Client: My target is a bacterial HTH arsR-type domain-containing protein. What site does the starting nanobody face?

Target sequence: MITDSEMDGVFQALAHATRREILDHLRDEPGIPVGQLAKKFDVSRIAVMAHLSVLERANLIVSEKDGRTRKLYLNAVPIQQIHQRWTDSFSEHFASRVTTLKQAAEQAAKQGE

Starting nanobody: EVQLVESGGGLVQPGGSLRLSCAASGRTSSIAIMAWFRQAPGQEREFVAGISWIFDITLYADSVRGRFTNSRDNSKNTLYLQMNSLRAEDTAVYYCAAFTGPTIDIDRPTEIFDYWGQGTLVTVSS

Folding the sequences together gives this model.
């Protein structure tokens, strides 16, 4: 379960257009080398590296060293955990109410015997 | 807070070498990136080299690529800049800088970094 502190970190990381565009590229090109990713942006290479550090601290990206290069991947798990926090409770509640109605109908059918 | 102290500057002849050090202290676990900048008289501070502590990625300005090597020693929280094949145009005050986050709204290199050292003078002259 994602903590409130971790959730705040994810929202802060997502609250910048450049960082969201980085995540879009990682979704579309998993494993893109950092240098190749940086060329897609009209900001300094060090600014891209700072943005990547913010995303990494929020656990929104992972990297893998492959020789002299560093490949980047989107990590959607924190986003999924945020989504689940308010949707899984609704889904579980809805499913529980359907089960309760089924049980009541089954009990009523048995007693009508 | 983070404190940064540079050392290793001095006078060197063209073609010579120097090694700069930047010792970080304080809340060093919050550092994501350390970098070297330099400022020649009458010029703006310019990026030289940077390294991610998280990704172990090094970036270099085109003017120093192949001559300078950026590295770190995690056990001492120290950033090093090995400067080889020095030229007169490398003469500047060299600054160490650290980025701790959590956010950036302005993408200029000097405005990204939260903490700065006092600088160390490198002079390349015959």
């Amino acid at each position: 379960m994602i903590t409130d502190s971790e959730m705040d970190g994810v929202f802060q990381a997502l609250a910048h257009a450049t960082r969201r565009e980085i995540l879009d590229h990682l979704r579309d090109e998993p494993g893109i080398p950092v240098g190749q990713l940086a060329k897609k942006f009209d900001v300094s290479r060090i600014a891209v590296m700072a943005h990547l550090s913010v995303l990494e601290r929020a656990n929104l990206i992972v990297s893998e060293k492959d020789g002299r290069t560093r490949k980047l991947y989107l990590n959607a798990v924190p986003i999924q955990q945020i989504h689940q926090r308010w949707t899984d409770s609704f889904s579980e509640h809805f499913a529980s109410r359907v089960t309760t109605l089924k049980q009541a109908a089954e009990q009523a059918a048995k007693q009508g015997e | 807070e983070v404190q940064l102290v540079e050392s290793g500057g001095g006078l060197v002849q063209p073609g010579g070498s120097l090694r700069l050090s930047c010792a970080a202290s304080g809340r060093t676990s919050s550092i994501a990136i350390m970098a070297w900048f330099r400022q020649a008289p009458g010029q703006e501070r310019e990026f030289v080299a940077g390294i991610s502590w998280i990704f172990d990625i090094t970036l270099y300005a085109d003017s120093v690529r192949g001559r300078f090597t950026n590295s770190r020693d995690n056990s001492k929280n120290t950033l090093y800049l090995q400067m080889n094949s020095l030229r007169a145009e490398d003469t500047a005050v060299y600054y160490c800088a650290a980025f701790t986050g959590p956010t950036i709204d302005i993408d200029r290199p000097t405005e990204i970094f939260d903490y700065w050292g006092q600088g160390t003078l490198v002079t390349v002259s015959s």

Consultant: A mostly helical surface, running from target R45 to R57, with strand residues such as I61, S63 and R70 alongside. All structures and binding outcomes here come from a computer model's assessment of the interface, not from measurement.

Client: The first trial makes the binder edits I31L, A32Q, F55Y and D105E. What happens?

Consultant: Binder F55 rests against target L52, E56, I61 and S63, with a backbone hydrogen bond to R70. I31 has one to target R57, while A32 and D105 make only glancing contact. By the model, the variant is far less likely to bind. It has no reliable pose, so contacts cannot explain why.

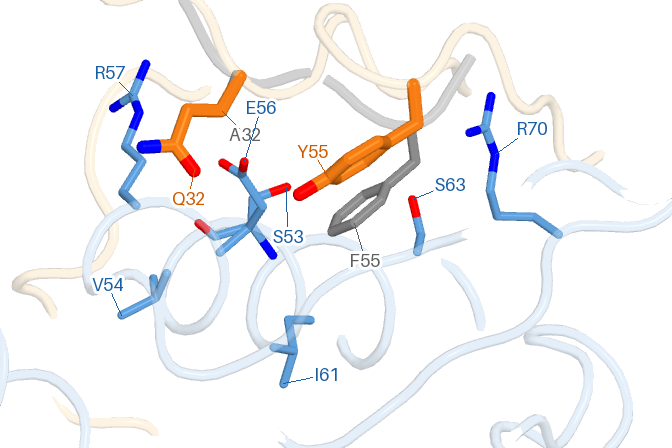
F55Y and A32Q are overlaid on the earlier pose near target S53, E56 and R57, with old side chains gray, new ones orange and target residues blue. Only one of the repeated predictions is pictured each time, with dashes for its possible hydrogen bonds; some don't hold up in repeat predictions, and the text doesn't count them.

Client: What about A32E, I33M, F55D and L59V?

Consultant: Besides F55's patch, this involves I33, against target I46, M49 and A50, and L59, against target R45 and I46. The model finds binding less likely and settles on no clear placement. Putting a charge into F55's largely nonpolar surroundings may be costly, though that edit is not isolated.

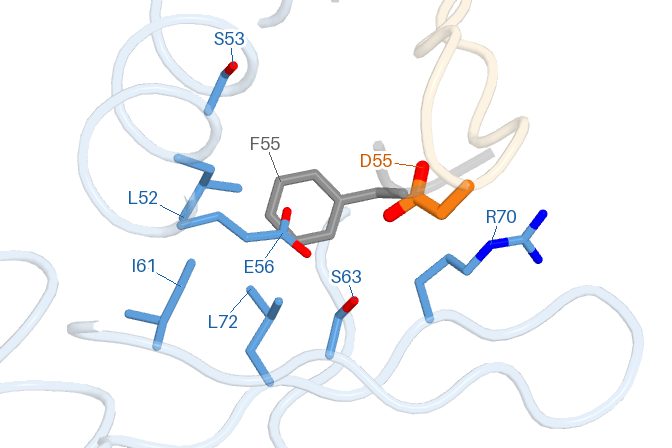
F55D is shown with target L52, E56, I61 and S63.

Client: And the pair D56W and F113Y?

Consultant: D56 grazes target K65 and R70, and F113 in CDR3 leans on target I46. Predicted binding becomes much less likely, with the docking uncertain. Losing an acid near two basic residues could hurt, as could adding a hydroxyl near a hydrophobic one.

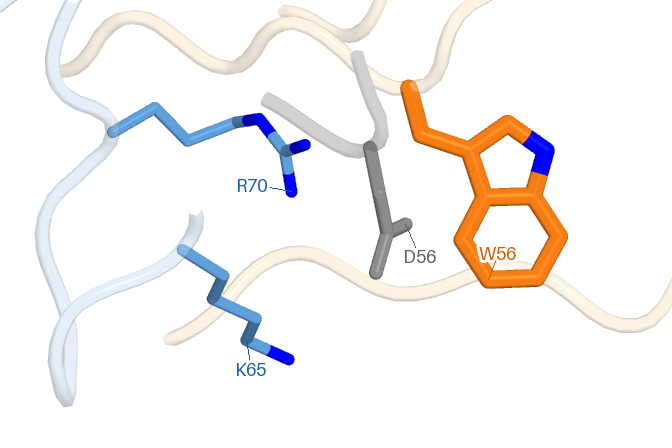
D56W appears beside target K65 and R70.

Client: How do S30G, S52M, F55Y and I57K fare?

Consultant: S30 has a backbone hydrogen bond to target R57. Flanking F55 in CDR2, S52 brushes target M49, and I57 contacts target V34 and M49. This design is far less likely to bind, the model says. Its pose is unresolved, but lysine might be repelled by nearby target R45.

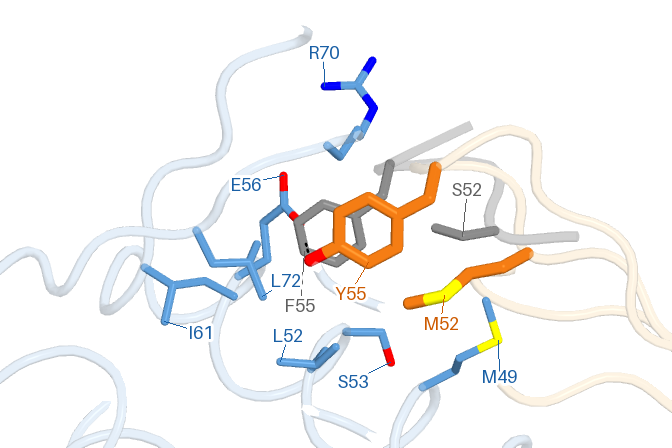
F55Y and S52M are drawn with target M49, L52 and E56.

Client: Next come S29T, I33T, T100L and I104V.

Consultant: S29 skims target R57, and I33 covers the patch around target M49. T100 and I104 have backbone hydrogen bonds to target R57 and H16, respectively. The modelled chance of binding falls sharply, leaving no trustworthy pose. Threonine may be too small and polar to replace I33.

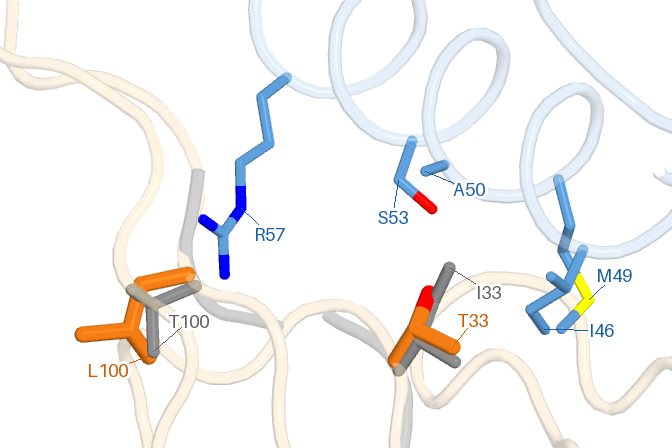
I33T and T100L are laid onto the earlier pose near target I46, M49 and R57.

Client: What do S29T, I54V, G101P and I104Y do?

Consultant: S29 and G101 lightly touch target R57, I54 lies against target S53 and E56, and I104 bonds to target H16. The model rates the variant less likely to bind. P101 now meets target S53, V54 and R57, Y104 reaches target Q12, and V54 keeps only target E56. However, binder T100 loses its backbone bond to target R57. Proline's rigid ring may reshape CDR3, gaining packing at that bond's expense.

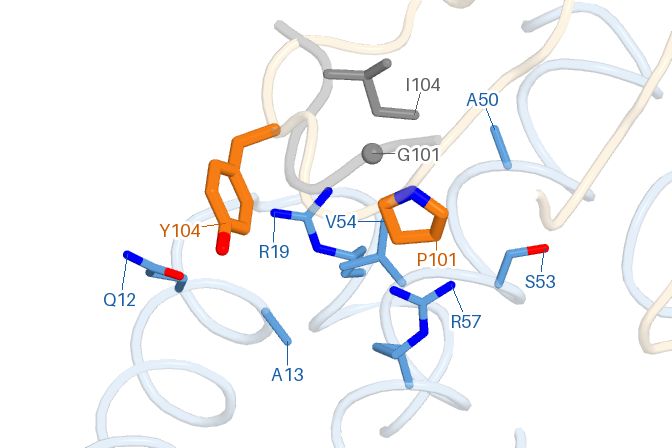
I104Y and G101P are shown with target Q12, S53, V54 and R57.

Client: Suppose the edits are I33Y, D56W, P102T and I112V.

Consultant: I33 and I112 both contact target I46, with I112 also on target A47. D56 and P102 are peripheral. Binding is much less likely in the prediction, and no dependable arrangement emerges. Tyrosine could be too bulky for the space I33 fills.

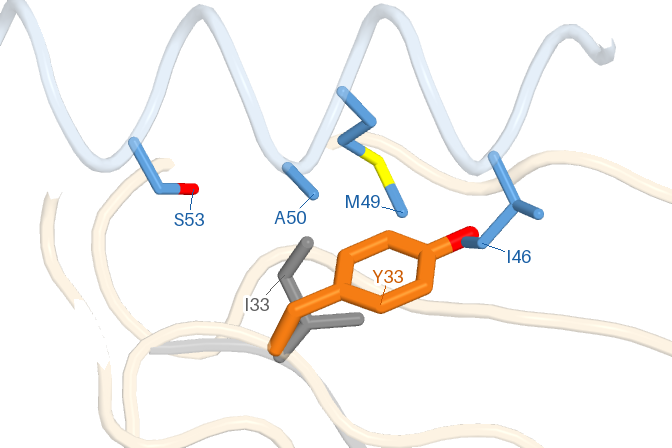
I33Y is superimposed on the earlier pose beside target I46, M49 and A50.

Client: And L59I, T100K, D105E and D107I?

Consultant: D107 touches target V43 and hydrogen-bonds to target H51. L59 contacts target R45 and I46, T100 bonds to target R57, and D105 grazes target H16. The model makes this version far less likely to bind and cannot place it reliably. Isoleucine lacks aspartate's hydrogen-bonding side chain, which is one plausible cause.

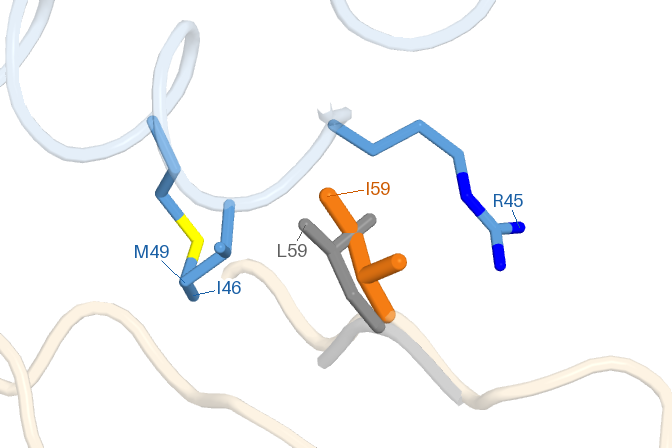
L59I is overlaid on the earlier pose near target R45, I46 and M49.

Client: What of F99V, G101K, I104R and I112F, all in CDR3?

Consultant: F99 sits on target A50 and V54, and I112 on target I46 and A47. G101 borders target R57, and I104 bonds to target H16. The computed likelihood of binding drops. With no firm pose, I can only suggest that added positive charges suit this arginine-bearing surface poorly.

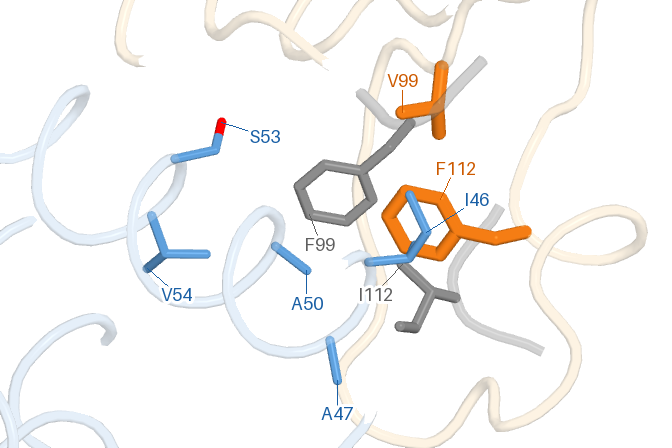
I112F and F99V appear with target I46, A47, A50 and V54.

Client: How about I33V, G50Y, D107E and I112E?

Consultant: G50 has no stable target contact, I33 and I112 meet target I46, and D107 bonds to target H51. This combination is much less likely to bind, by the model. The geometry is uncertain, but glutamate at 112 would bring charge against nonpolar residues, and tyrosine may not fit where glycine does.

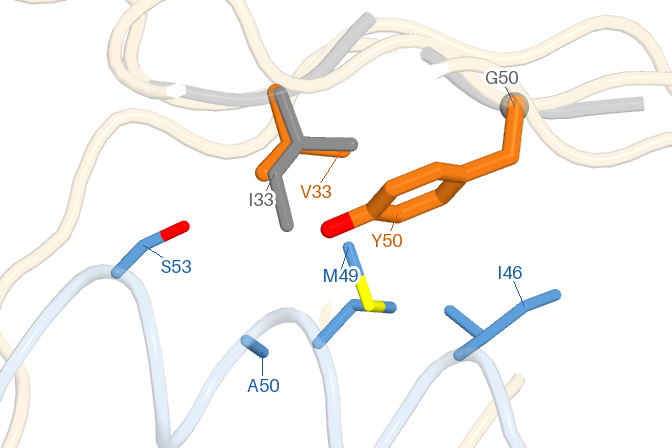
I33V and G50Y are drawn near target I46, M49 and A50.

Client: Then A32D, I57T, F99L and P109G?

Consultant: A32 is marginal, but the others make hydrophobic contacts: I57 with target V34 and M49, F99 with target A50 and V54, and P109 with target I46. The model judges binding far less likely and offers no convincing pose. Shrinking those side chains together may remove too much packing.

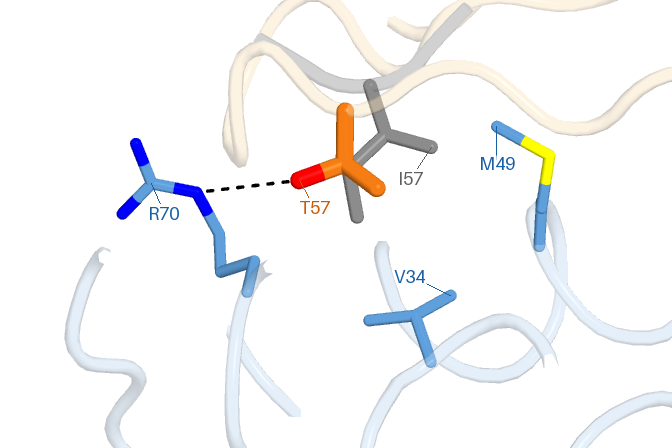
I57T is shown beside target V34, M49 and R70.

Client: What follows from S30W, I31W, F55Y and P109H?

Consultant: S30 and I31 in CDR1 have backbone bonds to target R57, F55 lies by target L52 and I61, and P109 meets target I46. Binding is predicted to be far less likely, with placement unclear. The larger side chains may crowd the interface. Every trial containing F55Y has fared badly, but always alongside other edits.

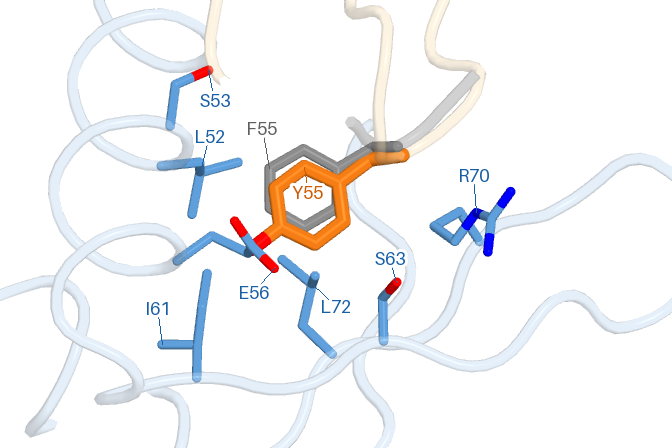
F55Y is laid onto the earlier pose among target L52, E56, I61 and S63.

Client: And I54T with I104M?

Consultant: I54 in CDR2 contacts target S53 and E56, and I104 in CDR3 has its backbone bond to target H16. This pair is more likely to bind, by the model, and becomes the best design so far. T54 retains target E56, M104 only brushes target H16, and binder F55 gains target S53. A small polar residue may suit that polar spot, though the two edits' effects cannot be separated.

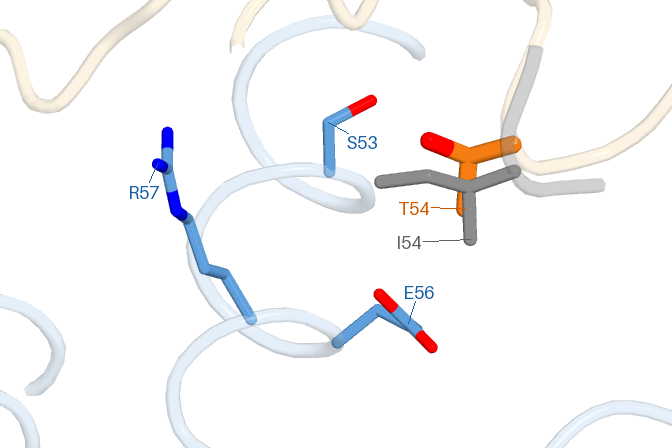
I54T appears with target S53, E56 and R57.

Client: Carrying those forward, what do F55R and P109S do?

Consultant: F55 now contacts target M49, L52, S53, E56, I61, S63 and R70, while P109 rests on target I46. Modelled binding becomes much less likely, and the pose is unreliable. Both edits swap a nonpolar ring for a polar or charged group, probably disrupting packing. Arginine would also sit near positive target R70.

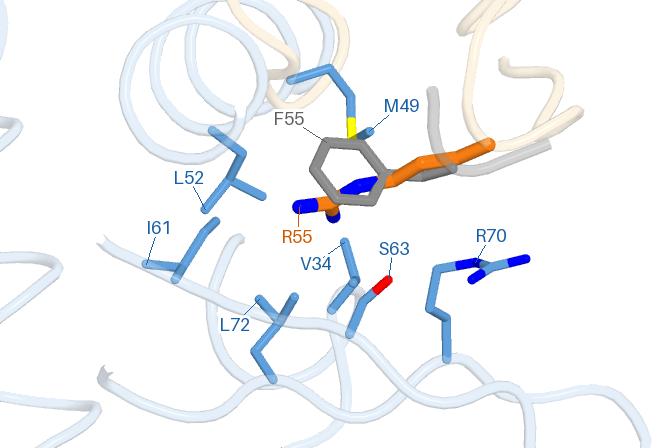
F55R is overlaid on the earlier pose near target M49, L52, I61 and R70.

Client: What about I57E, P102T, I106T and T110V?

Consultant: I57 contacts target V34 and M49, P102 grazes target Q12 and V54, and I106 lies on target A47 and H51. T110 has no persistent contact. The model finds binding more likely, so all four join the best design so far.

E57 forms a salt bridge with target R45 while still touching target M49, and T102 meets target R57. T106 loses contact, but binder M104 gains target A47 and a backbone bond to target R19. Binder F55 adds target L72, while binder I112 leaves target I46. Charge pairing may help, as may the rearranged CDR3 contacts.

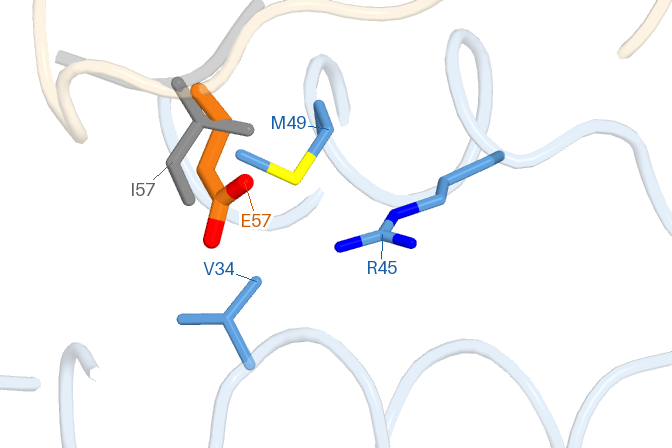
I57E is drawn with target V34, R45 and M49.

Client: On that design, how do W53L, T58P, R108D and E111G fare?

Consultant: None of the old residues touches the target steadily. The variant is more likely to bind in the model and becomes the best design so far. The replacements make no steady contact either, while binder F55 loses target S53 and binder M104 loses its bond to target R19. The contacts do not explain this gain; an effect on loop shape is possible.

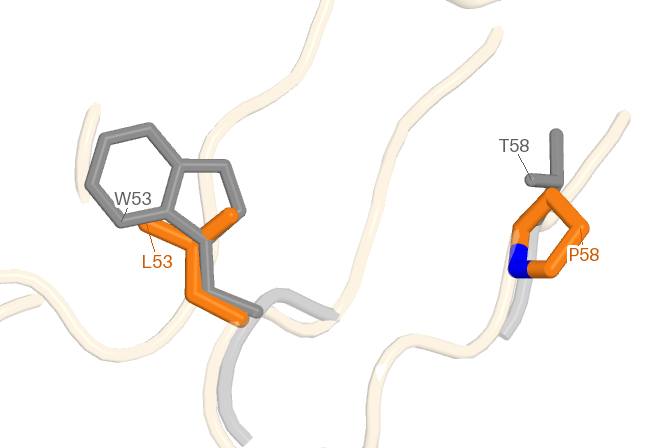
W53L and T58P are shown with no target residue close enough to draw.

Client: From there, what happens with L59G and T103S?

Consultant: L59 lies against target I46 and M49, and T103 hydrogen-bonds to target R19. By the model, the result is less likely to bind. G59 merely skims target R45, and S103 has no lasting contact despite keeping a hydroxyl. Either the missing hydrophobic cover or the missing bond could be responsible.

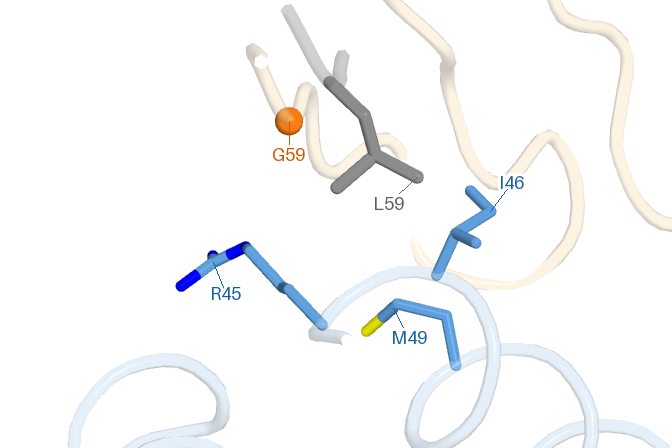
L59G appears beside target R45, I46 and M49.

Client: And F99W, T100Y, T103D and F113I?

Consultant: F99 contacts target A50 and V54, T100 bonds to target R57, T103 bonds to target R19, and F113 touches target I46. The predicted chance of binding falls steeply. W99 adds target S53, as does binder T54, and Y100 keeps the backbone bond. But D103 only grazes target Q12, I113 loses contact, binder I112 leaves target A47, and binder R65 approaches the like-charged target R45. Those costs plausibly outweigh the added contacts.

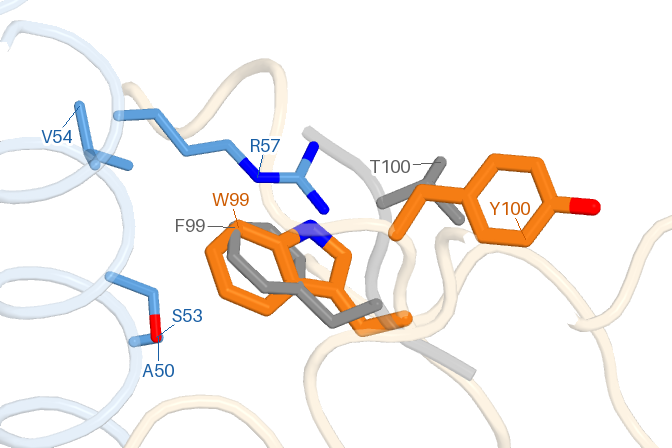
F99W and T100Y are shown with target A50, S53, V54 and R57.

Client: Which design is best overall?

Consultant: The one carrying W53L, I54T, I57E, T58P, P102T, I104M, I106T, R108D, T110V and E111G. By the model, it is far more likely to bind than the start, although confidence in its interface is only moderate.

Final nanobody: EVQLVESGGGLVQPGGSLRLSCAASGRTSSIAIMAWFRQAPGQEREFVAGISLTFDEPLYADSVRGRFTNSRDNSKNTLYLQMNSLRAEDTAVYYCAAFTGTTMDTDDPVGIFDYWGQGTLVTVSS

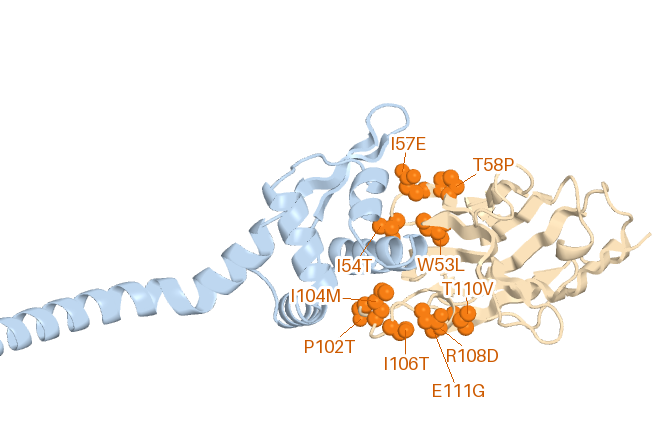
The whole final complex shows the target in pale blue and the binder in pale orange, with side chains that differ from the start as orange spheres.

Client: So what does this target want from a binder?

Consultant: The predictions favor hydrophobic cover for its helix: binder I33, F47, L59, P109 and F113 around target I46, I112 on target A47, and F99 on target A50 and V54. They also favor keeping phenylalanine at binder 55, spanning the helix and neighbouring strands.

Around that core, they favor polar anchors: backbone bonds linking binder S30, T100 and G101 to target R57, T103 bonded to target R19, and D107 to target H51. Small polar T54, flexible nonpolar M104 and acidic E57 suit the binder too, although E57's salt bridge is not evident in the final interface.

Because edits come in groups, single-position lessons remain inferences. Still, the predictions argue against charging binder 55, shrinking or overfilling the hydrophobic core, placing positive charge near target R45, and trading the bonds to target R57 for extra packing.